# Substitutions in a nanobody against an actinomycete acyl carrier protein

The site on this acyl carrier protein from Actinomycetes posed a problem of mixed chemistry. Its helices displayed leucine and valine side chains among small hydroxyl groups, with charged residues nearby. A binder had to cover nonpolar surface while leaving the polar groups with hydrogen-bond partners or access to water.

Target sequence: MTAVQSDTLQALKEIVDEVAGVPAEDITPESSFIDDLGMDSLTIVSLFVLIQRRFGTDVPNAVFDRLTTVGQAVAYLEHGEIPA

Starting nanobody (VHH): EVQLVESGGRLVRTGGSLRLSCAASGFTVNNYIIGWFRQAPGKEREVVAAIAPGDDDTWHADFVKGRFTISRDNAKNTVYLQMNSLKPEDTAVYYCAAESVGRGSEKERYWGQGTQVTVSS

Backbone model:
């Protein structure tokens, strides 16, 4: 059941690989951009710019500050879900 | 050889305007993520604005929204930061940076030397 991933999750993993150099197979929905993937501020801004280009979605800065993990970003991109 | 050269920083009065330039050589700015950063004395470097490769998608930090605008001139291979309604807290050394897009274990990141902006009351 864990062999199939969403197209959104896979696309986001590819962007993270491009930005942070972490292979997609090492990324999980629980991966934290800062704590697990080691992103600094330039890398995180690069990530969001590429997300907006890839998905055609504006991500407001207030939402950006709340998306701390890969899974949270996927939920936002797929459903507009904003973490508490 | 890759270089980023910032220019345009100077002393301006509160409420004034200034345009910074980031001229690139050795690569095409339209193929990179280009960001403006600033660092005030005794503070951490912080990202101000960024522009995506290939189109006009931009990002601006909340503390500069409505006042600063990043833009790109591909014919001059240059990225600009238009700064309006300047405040003393905008006083900092401003840096441009470029970060490659694409796959690989090696990310290219280049920094300029910085240009000083001083906003007086």
């Amino acid at each position: 059941m864990t062999a199939v991933q969403s197209d959104t999750l896979q696309a986001l993993k590819e962007i993270v690989d491009e930005v942070a150099g972490v292979p997609a197979e090492d990324i999980t929905p629980e991966s934290s951009f800062i704590d697990d993937l080691g992103m600094d501020s330039l890398t995180i801004v690069s990530l969001f710019v590429l997300i907006q280009r890839r998905f055609g979605t504006d991500v407001p800065n207030a939402v950006f500050d709340r998306l701390t993990t890969v899974g949270q970003a996927v939920a936002y991109l797929e459903h507009g879900e904003i973490p508490a | 050889e890759v270089q980023l050269v910032e220019s345009g920083g100077r002393l301006v009065r509160t409420g004034g305007s200034l345009r910074l330039s980031c001229a690139a050589s050795g690569f095409t700015v339209n193929n990179y993520i280009i960001g403006w950063f600033r660092q005030a004395p005794g503070k951490e470097r912080e990202v101000v604005a960024a522009i995506a490769p290939g189109d006009d998608d931009t990002w601006h930090a909340d503390f500069v929204k409505g006042r600063f605008t990043i833009s790109r001139d591909n014919a001059k291979n240059t990225v600009y930061l238009q700064m309006n309604s300047l405040k003393p807290e905008d006083t900092a050394v401003y840096y441009c940076a470029a970060e490659s897009v694409g796959r690989g274990s090696e990310k290219e990141r280049y920094w300029g030397q910085g240009t000083q902006v001083t906003v007086s009351s």

Residues were numbered sequentially along each chain, not by an antibody scheme. Each mutant was compared with the baseline, the best design up to that point. All structures, gains, losses and neutral results described here were estimated by computation, not measured.

## CDR3 beside target residues 17 to 19

K107T gave a predicted loss and was not kept. In the starting design, binder Lys107 hydrogen-bonded to the backbone of target Glu18 and lay against target Val19. Threonine is probably too short to do the same, but the mutant could not be placed reliably, so its contacts remained unknown.

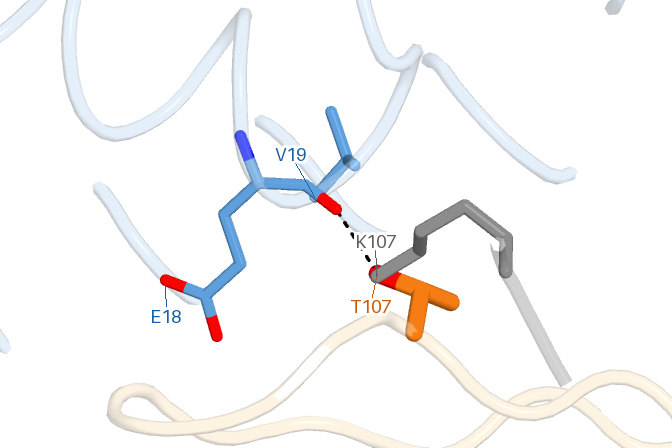
K107T beside target Glu18 and Val19, with the old side chain in gray, the new one in orange and target residues in blue. The close-ups each come from a single predicted structure, whose polar contacts are dashed; the description keeps to bonds found in a majority of the models.

R103Y left predicted binding about the same. Binder Arg103 had formed a salt bridge with target Asp17, whereas tyrosine simply rested against that residue. The charge pair apparently offered little advantage over plain contact, and arginine stayed.

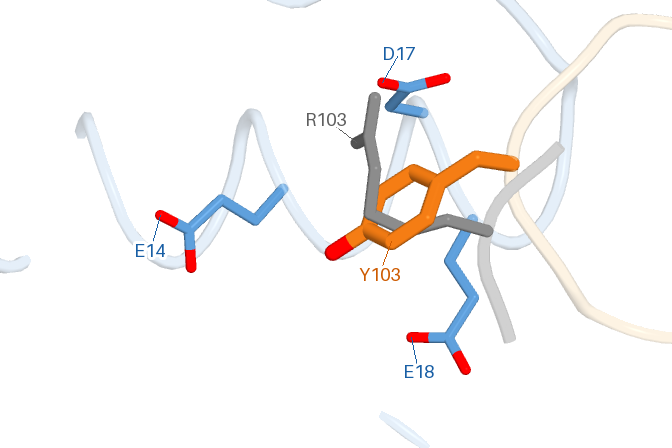
R103Y with target Glu14, Asp17 and Glu18.

G102F was also predicted to be neutral. Binder Gly102 only grazed target Glu18, and phenylalanine found no lasting contact. A large hydrophobic group generally needs a surface to bury itself against, which this one seemed to lack.

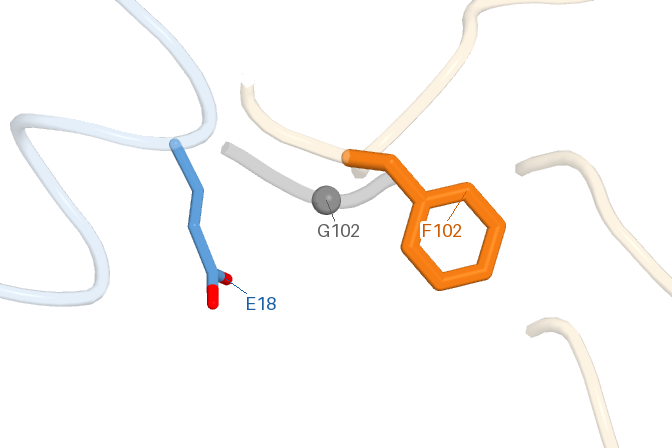
G102F near target Glu18.

## CDR2 and target residues 45 to 61

P53M brought neither a predicted gain nor a loss. The backbone of binder Pro53 had hydrogen-bonded to target Arg53, which methionine merely brushed, and the bond from binder Asp62 to target Asn61 disappeared. Neither bond appeared essential to this baseline.

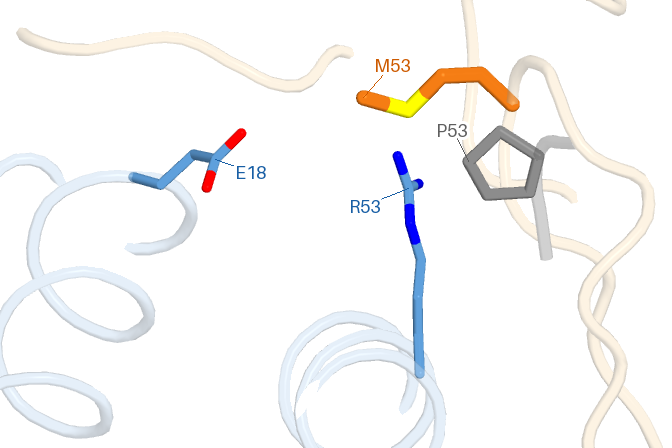
P53M with target Glu18 and Arg53.

The W59H mutant was expected to bind about as well as the baseline. Binder Trp59 had covered target Val45, Val49 and Asn61 and hydrogen-bonded to the last of these; histidine kept only the hydrogen bond. Elsewhere, binder Ala97 met target Leu42, perhaps compensating, while binder Asp62 lost its bond to target Asn61.

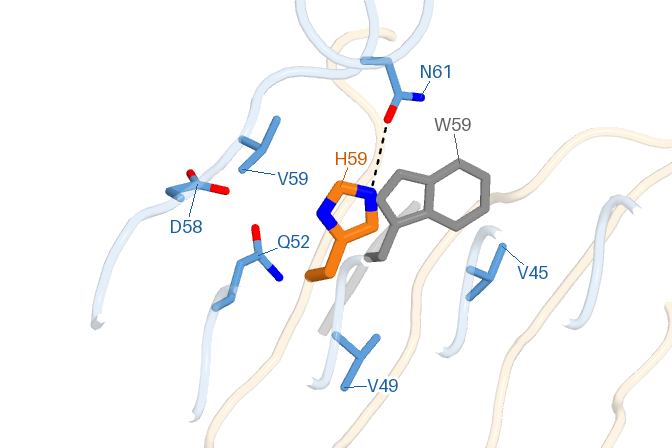
W59H among target Val45, Val49 and Asn61.

W59R likewise made no appreciable difference to predicted binding. Arginine retained the packing on target Val49 and the bond to Asn61, and added a salt bridge to target Asp58 and a hydrogen bond to the target Val59 backbone. Binder Ala97 again reached target Leu42. These additions may have balanced the lost ring packing, and the starting design remained the baseline.

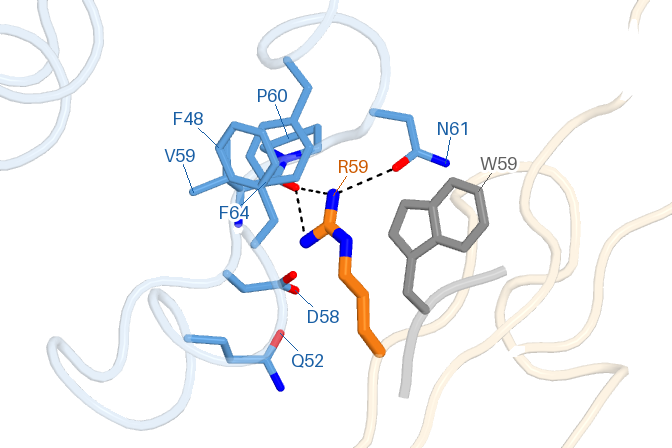
W59R with target Asp58, Val59 and Asn61.

## CDR3 around target Leu42

With R109M, predicted binding was essentially unchanged. Methionine preserved the contact of binder Arg109 with target Leu42 but gave up its salt bridge to target Asp40 and its hydrogen bond to Thr43. Binder Glu99 now lay against target Thr43 and bonded to its backbone, possibly making up the difference. Arginine was retained.

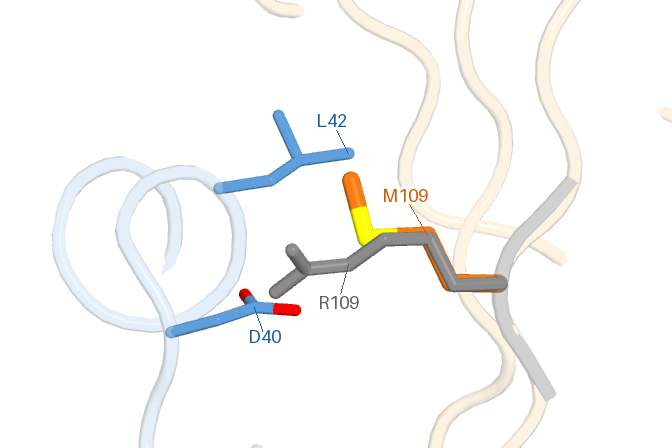
R109M with target Asp40 and Leu42, the old binder superimposed on the new pose.

E99H produced a large predicted gain and became the baseline. Binder Glu99 had touched target Leu42 and hydrogen-bonded to Ser46. Histidine fitted against target Val19, Leu42 and Thr43, bonding to Thr43 and the Val19 backbone. A largely neutral ring that can donate and accept hydrogen bonds plausibly suited this partly nonpolar spot better than a carboxylate, which is costly to bury.

Packing also spread elsewhere, as binder Phe37, Ala50 and Trp59 reached target Ser41, Val45 and Phe48, respectively. Meanwhile, target Asn61 lost its hydrogen bond with binder Trp59 and its contacts with binder Asp62.

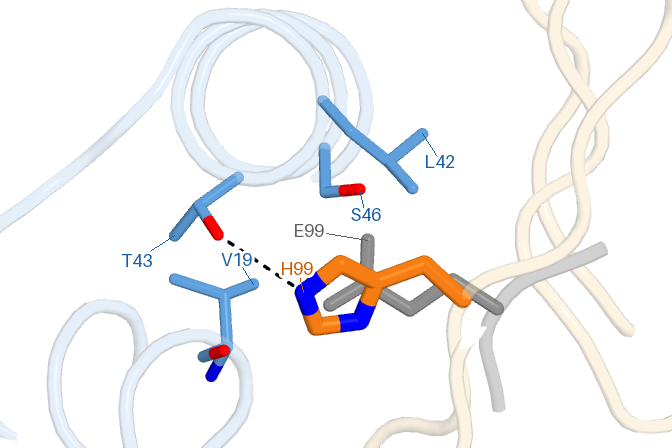
E99H among target Val19, Leu42, Thr43 and Ser46.

## CDR1 and CDR3 between target Glu18 and Leu50

I33V was expected to be a stronger binder and was carried forward with His99. Binder Ile33 had contacted target Ser46 and Leu50, whereas the shorter valine contacted Ser46 and Val49. Binder Val101 now settled on target Val19 and Leu50, and His99 exchanged its bond to target Thr43 for one to Ser46. Removing one carbon may have let CDR3 sit more snugly.

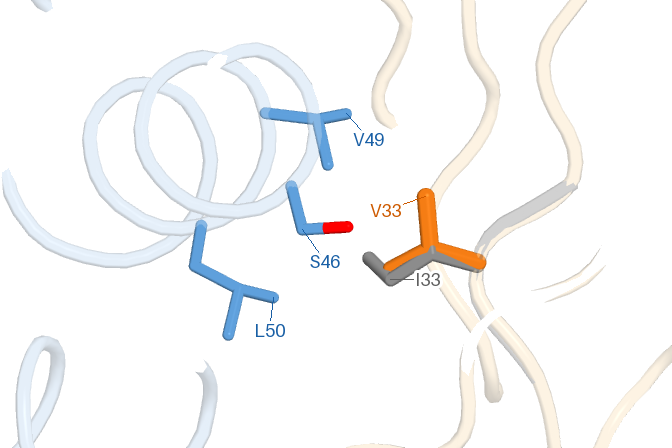
I33V against target Ser46, Val49 and Leu50.

G102V had little predicted effect and was set aside. In this baseline, binder Gly102 and target Glu18 shared a hydrogen bond between their backbones. Valine made only a glancing contact there, although binder Arg103 came to rest on target Asp17, a possible offset.

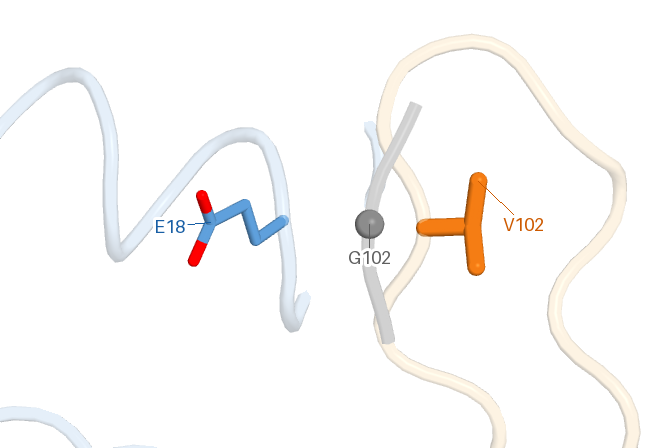
G102V beside target Glu18.

A98V led to a predicted loss, so alanine stayed. Both side chains had only marginal contact with target Leu42, and the contacts did not explain the result.

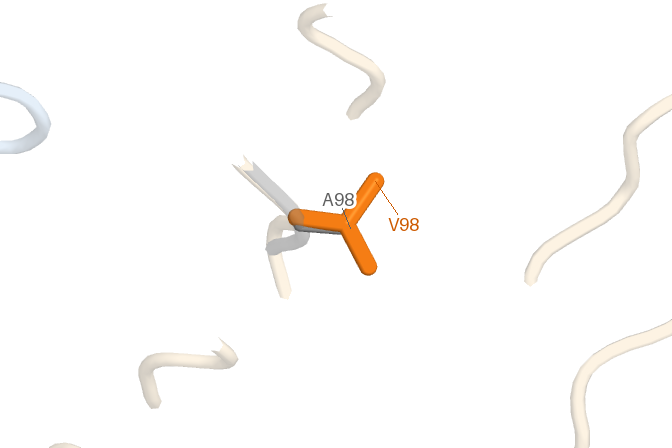
A98V, with no target residue close enough to be drawn.

The V33P mutant was expected to be a far weaker binder. Proline touched target Ser46 and Leu50 in place of Ser46 and Val49. Binder His99 switched its bond from target Ser46 back to Thr43, and binder Trp59 lost a bond to the target Val59 backbone. New packing by binder Ala52 and Pro53 did not compensate, nor did separating binder Asp62 from the like-charged target Asp58. Because isoleucine had touched the same residues as proline, the size of the loss may partly reflect proline's constrained backbone and missing amide hydrogen.

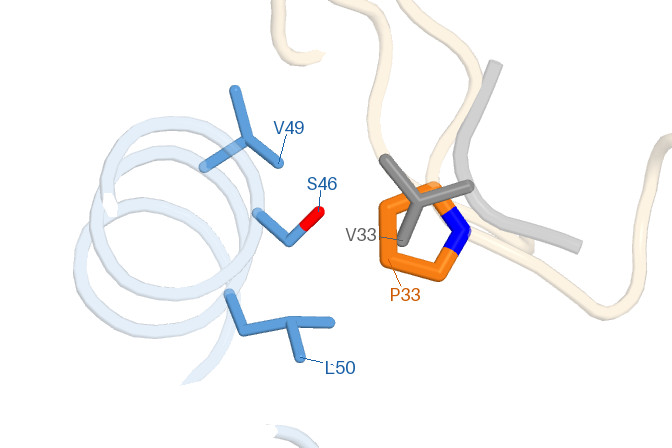
V33P with target Ser46, Val49 and Leu50.

For V101Y, the predicted loss was also large. Binder Val101 had bridged target Val19 and Leu50, but tyrosine lay against target Glu18 instead. Binder His99 lost both its packing on target Thr43 and its bond to Ser46. The ring was probably too bulky for the space valine filled, and the baseline was left as it was.

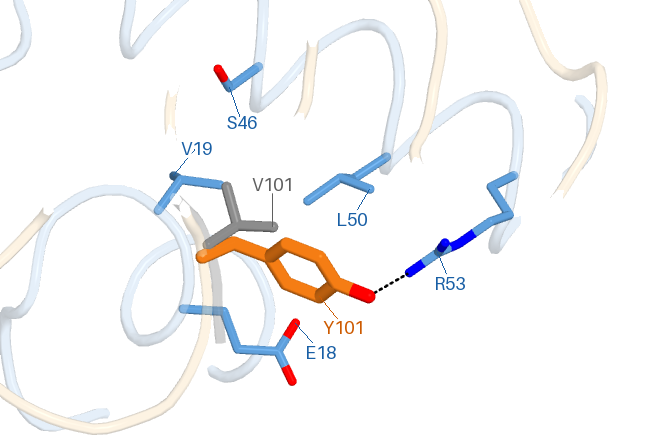
V101Y near target Glu18, Val19 and Leu50.

G102S was predicted to be neutral and was not adopted. Serine kept the backbone hydrogen bond that glycine made with target Glu18. Together with the phenylalanine and valine mutants, this suggested that the side chain at binder position 102 mattered little.

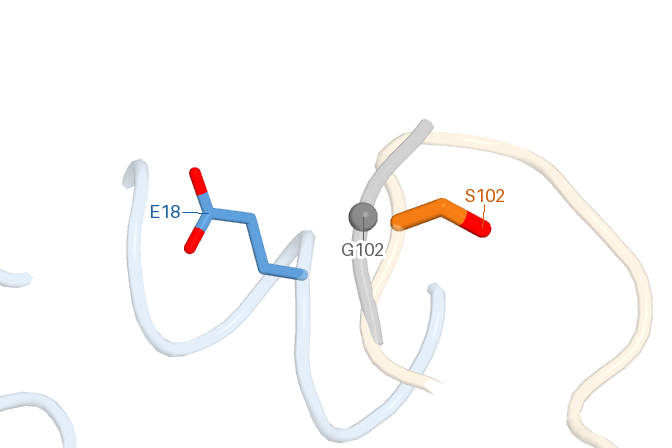
G102S next to target Glu18.

## CDR2 at target Gln52 and Arg53

D57M left predicted binding level with the baseline. Binder Asp57 had leaned on target Arg53, and methionine extended that contact to target Gln52. The wider contact alone was apparently not enough to help.

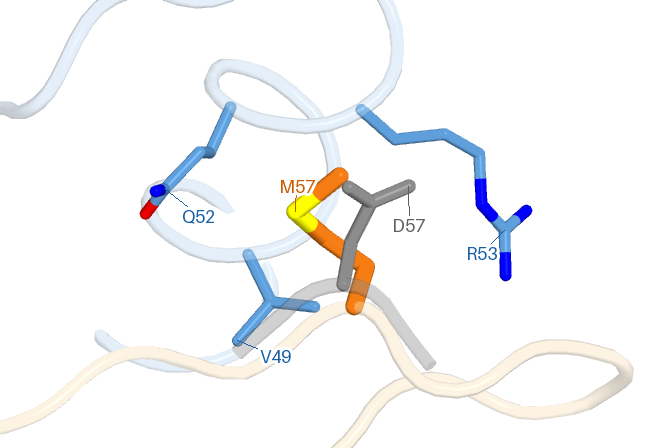
D57M with target Val49, Gln52 and Arg53.

D57T yielded a predicted gain and joined His99 and Val33 in the baseline. Threonine also contacted target Gln52 as well as Arg53, so the partners did not explain its advantage over methionine. One possibility is that a short, branched side chain gives up less freedom on binding than a long, flexible one.

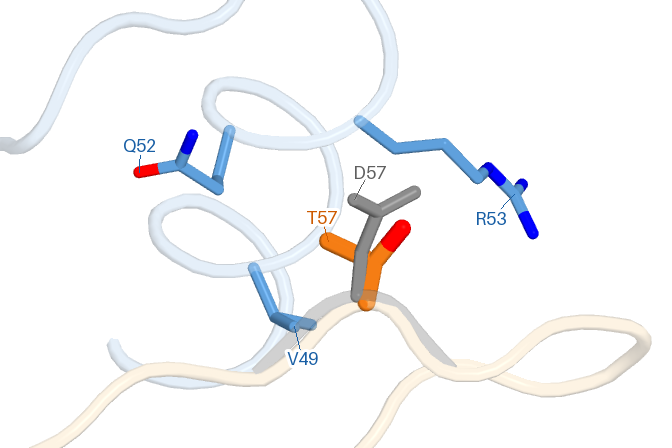
D57T with target Val49, Gln52 and Arg53.

## CDR3 at position 106

E106P made no real difference to predicted binding, and glutamate was kept. Neither residue held a steady contact with the target. Binder Arg103 gained packing and a salt bridge with target Asp17, again suggesting that this pair contributed little.

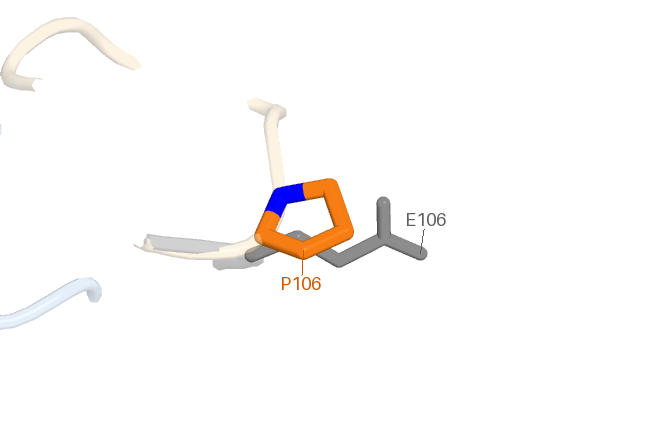
E106P, with no target residue near enough to be shown.

## CDR2 around target Val49

T57Y caused a large predicted loss. Tyrosine kept the contacts of binder Thr57 with target Gln52 and Arg53 and added Val49. Binder Ala52 also reached target Arg53, and hydrogen bonds formed from binder Asp62 and His99 to target Asn61 and Thr43. However, binder Val33, Phe37 and Ala50 came away from target Val49, Ser41 and Val45, respectively. The ring may have acted as a wedge, displacing packing worth more than the added contacts. Threonine stayed.

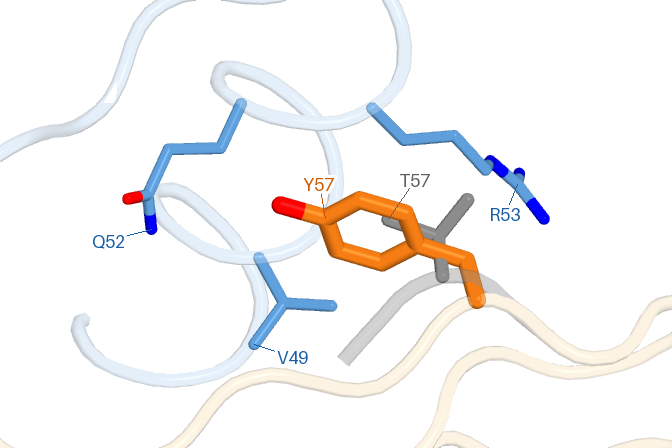
T57Y against target Val49, Gln52 and Arg53.

W59Y was expected to be a much weaker binder and was not kept. Binder Trp59 had spanned target Val45, Phe48, Val49 and Asn61 while bonding to the target Val59 backbone. Tyrosine covered only Val45 and Val49 and bonded to Asn61 instead. Binder Ala50 left target Val45, and binder His99 traded target Ser46 for Thr43 as a hydrogen-bond partner. Histidine and arginine had been tolerated at position 59 before the indole reached target Phe48, so tryptophan may have become important only as the interface resettled.

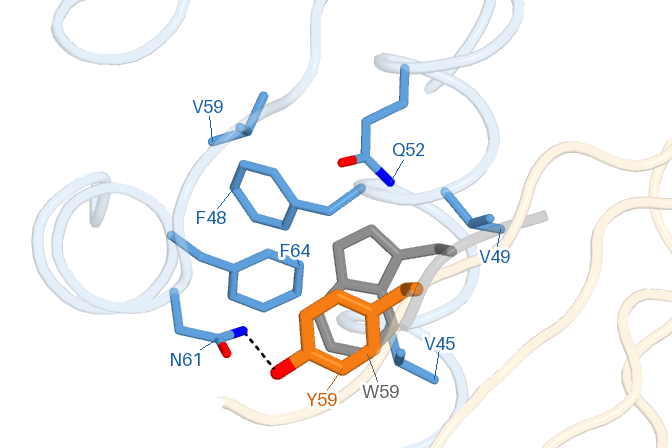
W59Y among target Val45, Phe48, Val49, Val59 and Asn61.

## The whole interface

The best design of the series combined I33V, D57T and E99H. It was expected to be a far stronger binder than the starting nanobody, and its interface was modelled with confidence.

Final sequence: EVQLVESGGRLVRTGGSLRLSCAASGFTVNNYVIGWFRQAPGKEREVVAAIAPGDDTTWHADFVKGRFTISRDNAKNTVYLQMNSLKPEDTAVYYCAAHSVGRGSEKERYWGQGTQVTVSS

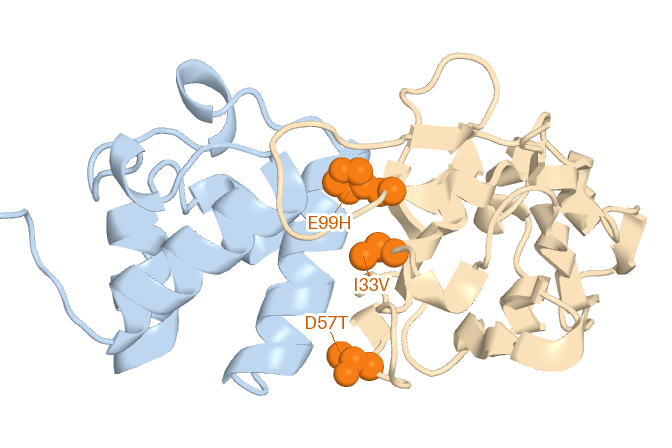
The final complex, with the target in pale blue, the binder in pale orange and the side chains that differ from the start as orange spheres.

The predictions favored a binder that closely covered target Val19, Leu42, Val45, Phe48, Val49 and Leu50 while pairing with nearby hydroxyl and backbone groups. On the binder, this meant histidine at 99 for both packing and hydrogen bonding, compact valines at 33 and 101, threonine at 57 and, alongside these, the broad ring of tryptophan at 59. Lysine was preferred to threonine at 107, where it reached the target Glu18 backbone. Binder framework residues Phe37, Val47 and Trp111 added nonpolar cover but were not varied.

The predictions were largely indifferent to the substitutions tried at binder positions 53, 102, 103, 106 and 109, even those that removed a salt bridge. They disfavored proline at 33, valine at 98 and tyrosine at 57, 59 or 101. Overall, they favored side chains sized to preserve their neighbors' contacts over those that reached new partners at their neighbors' expense.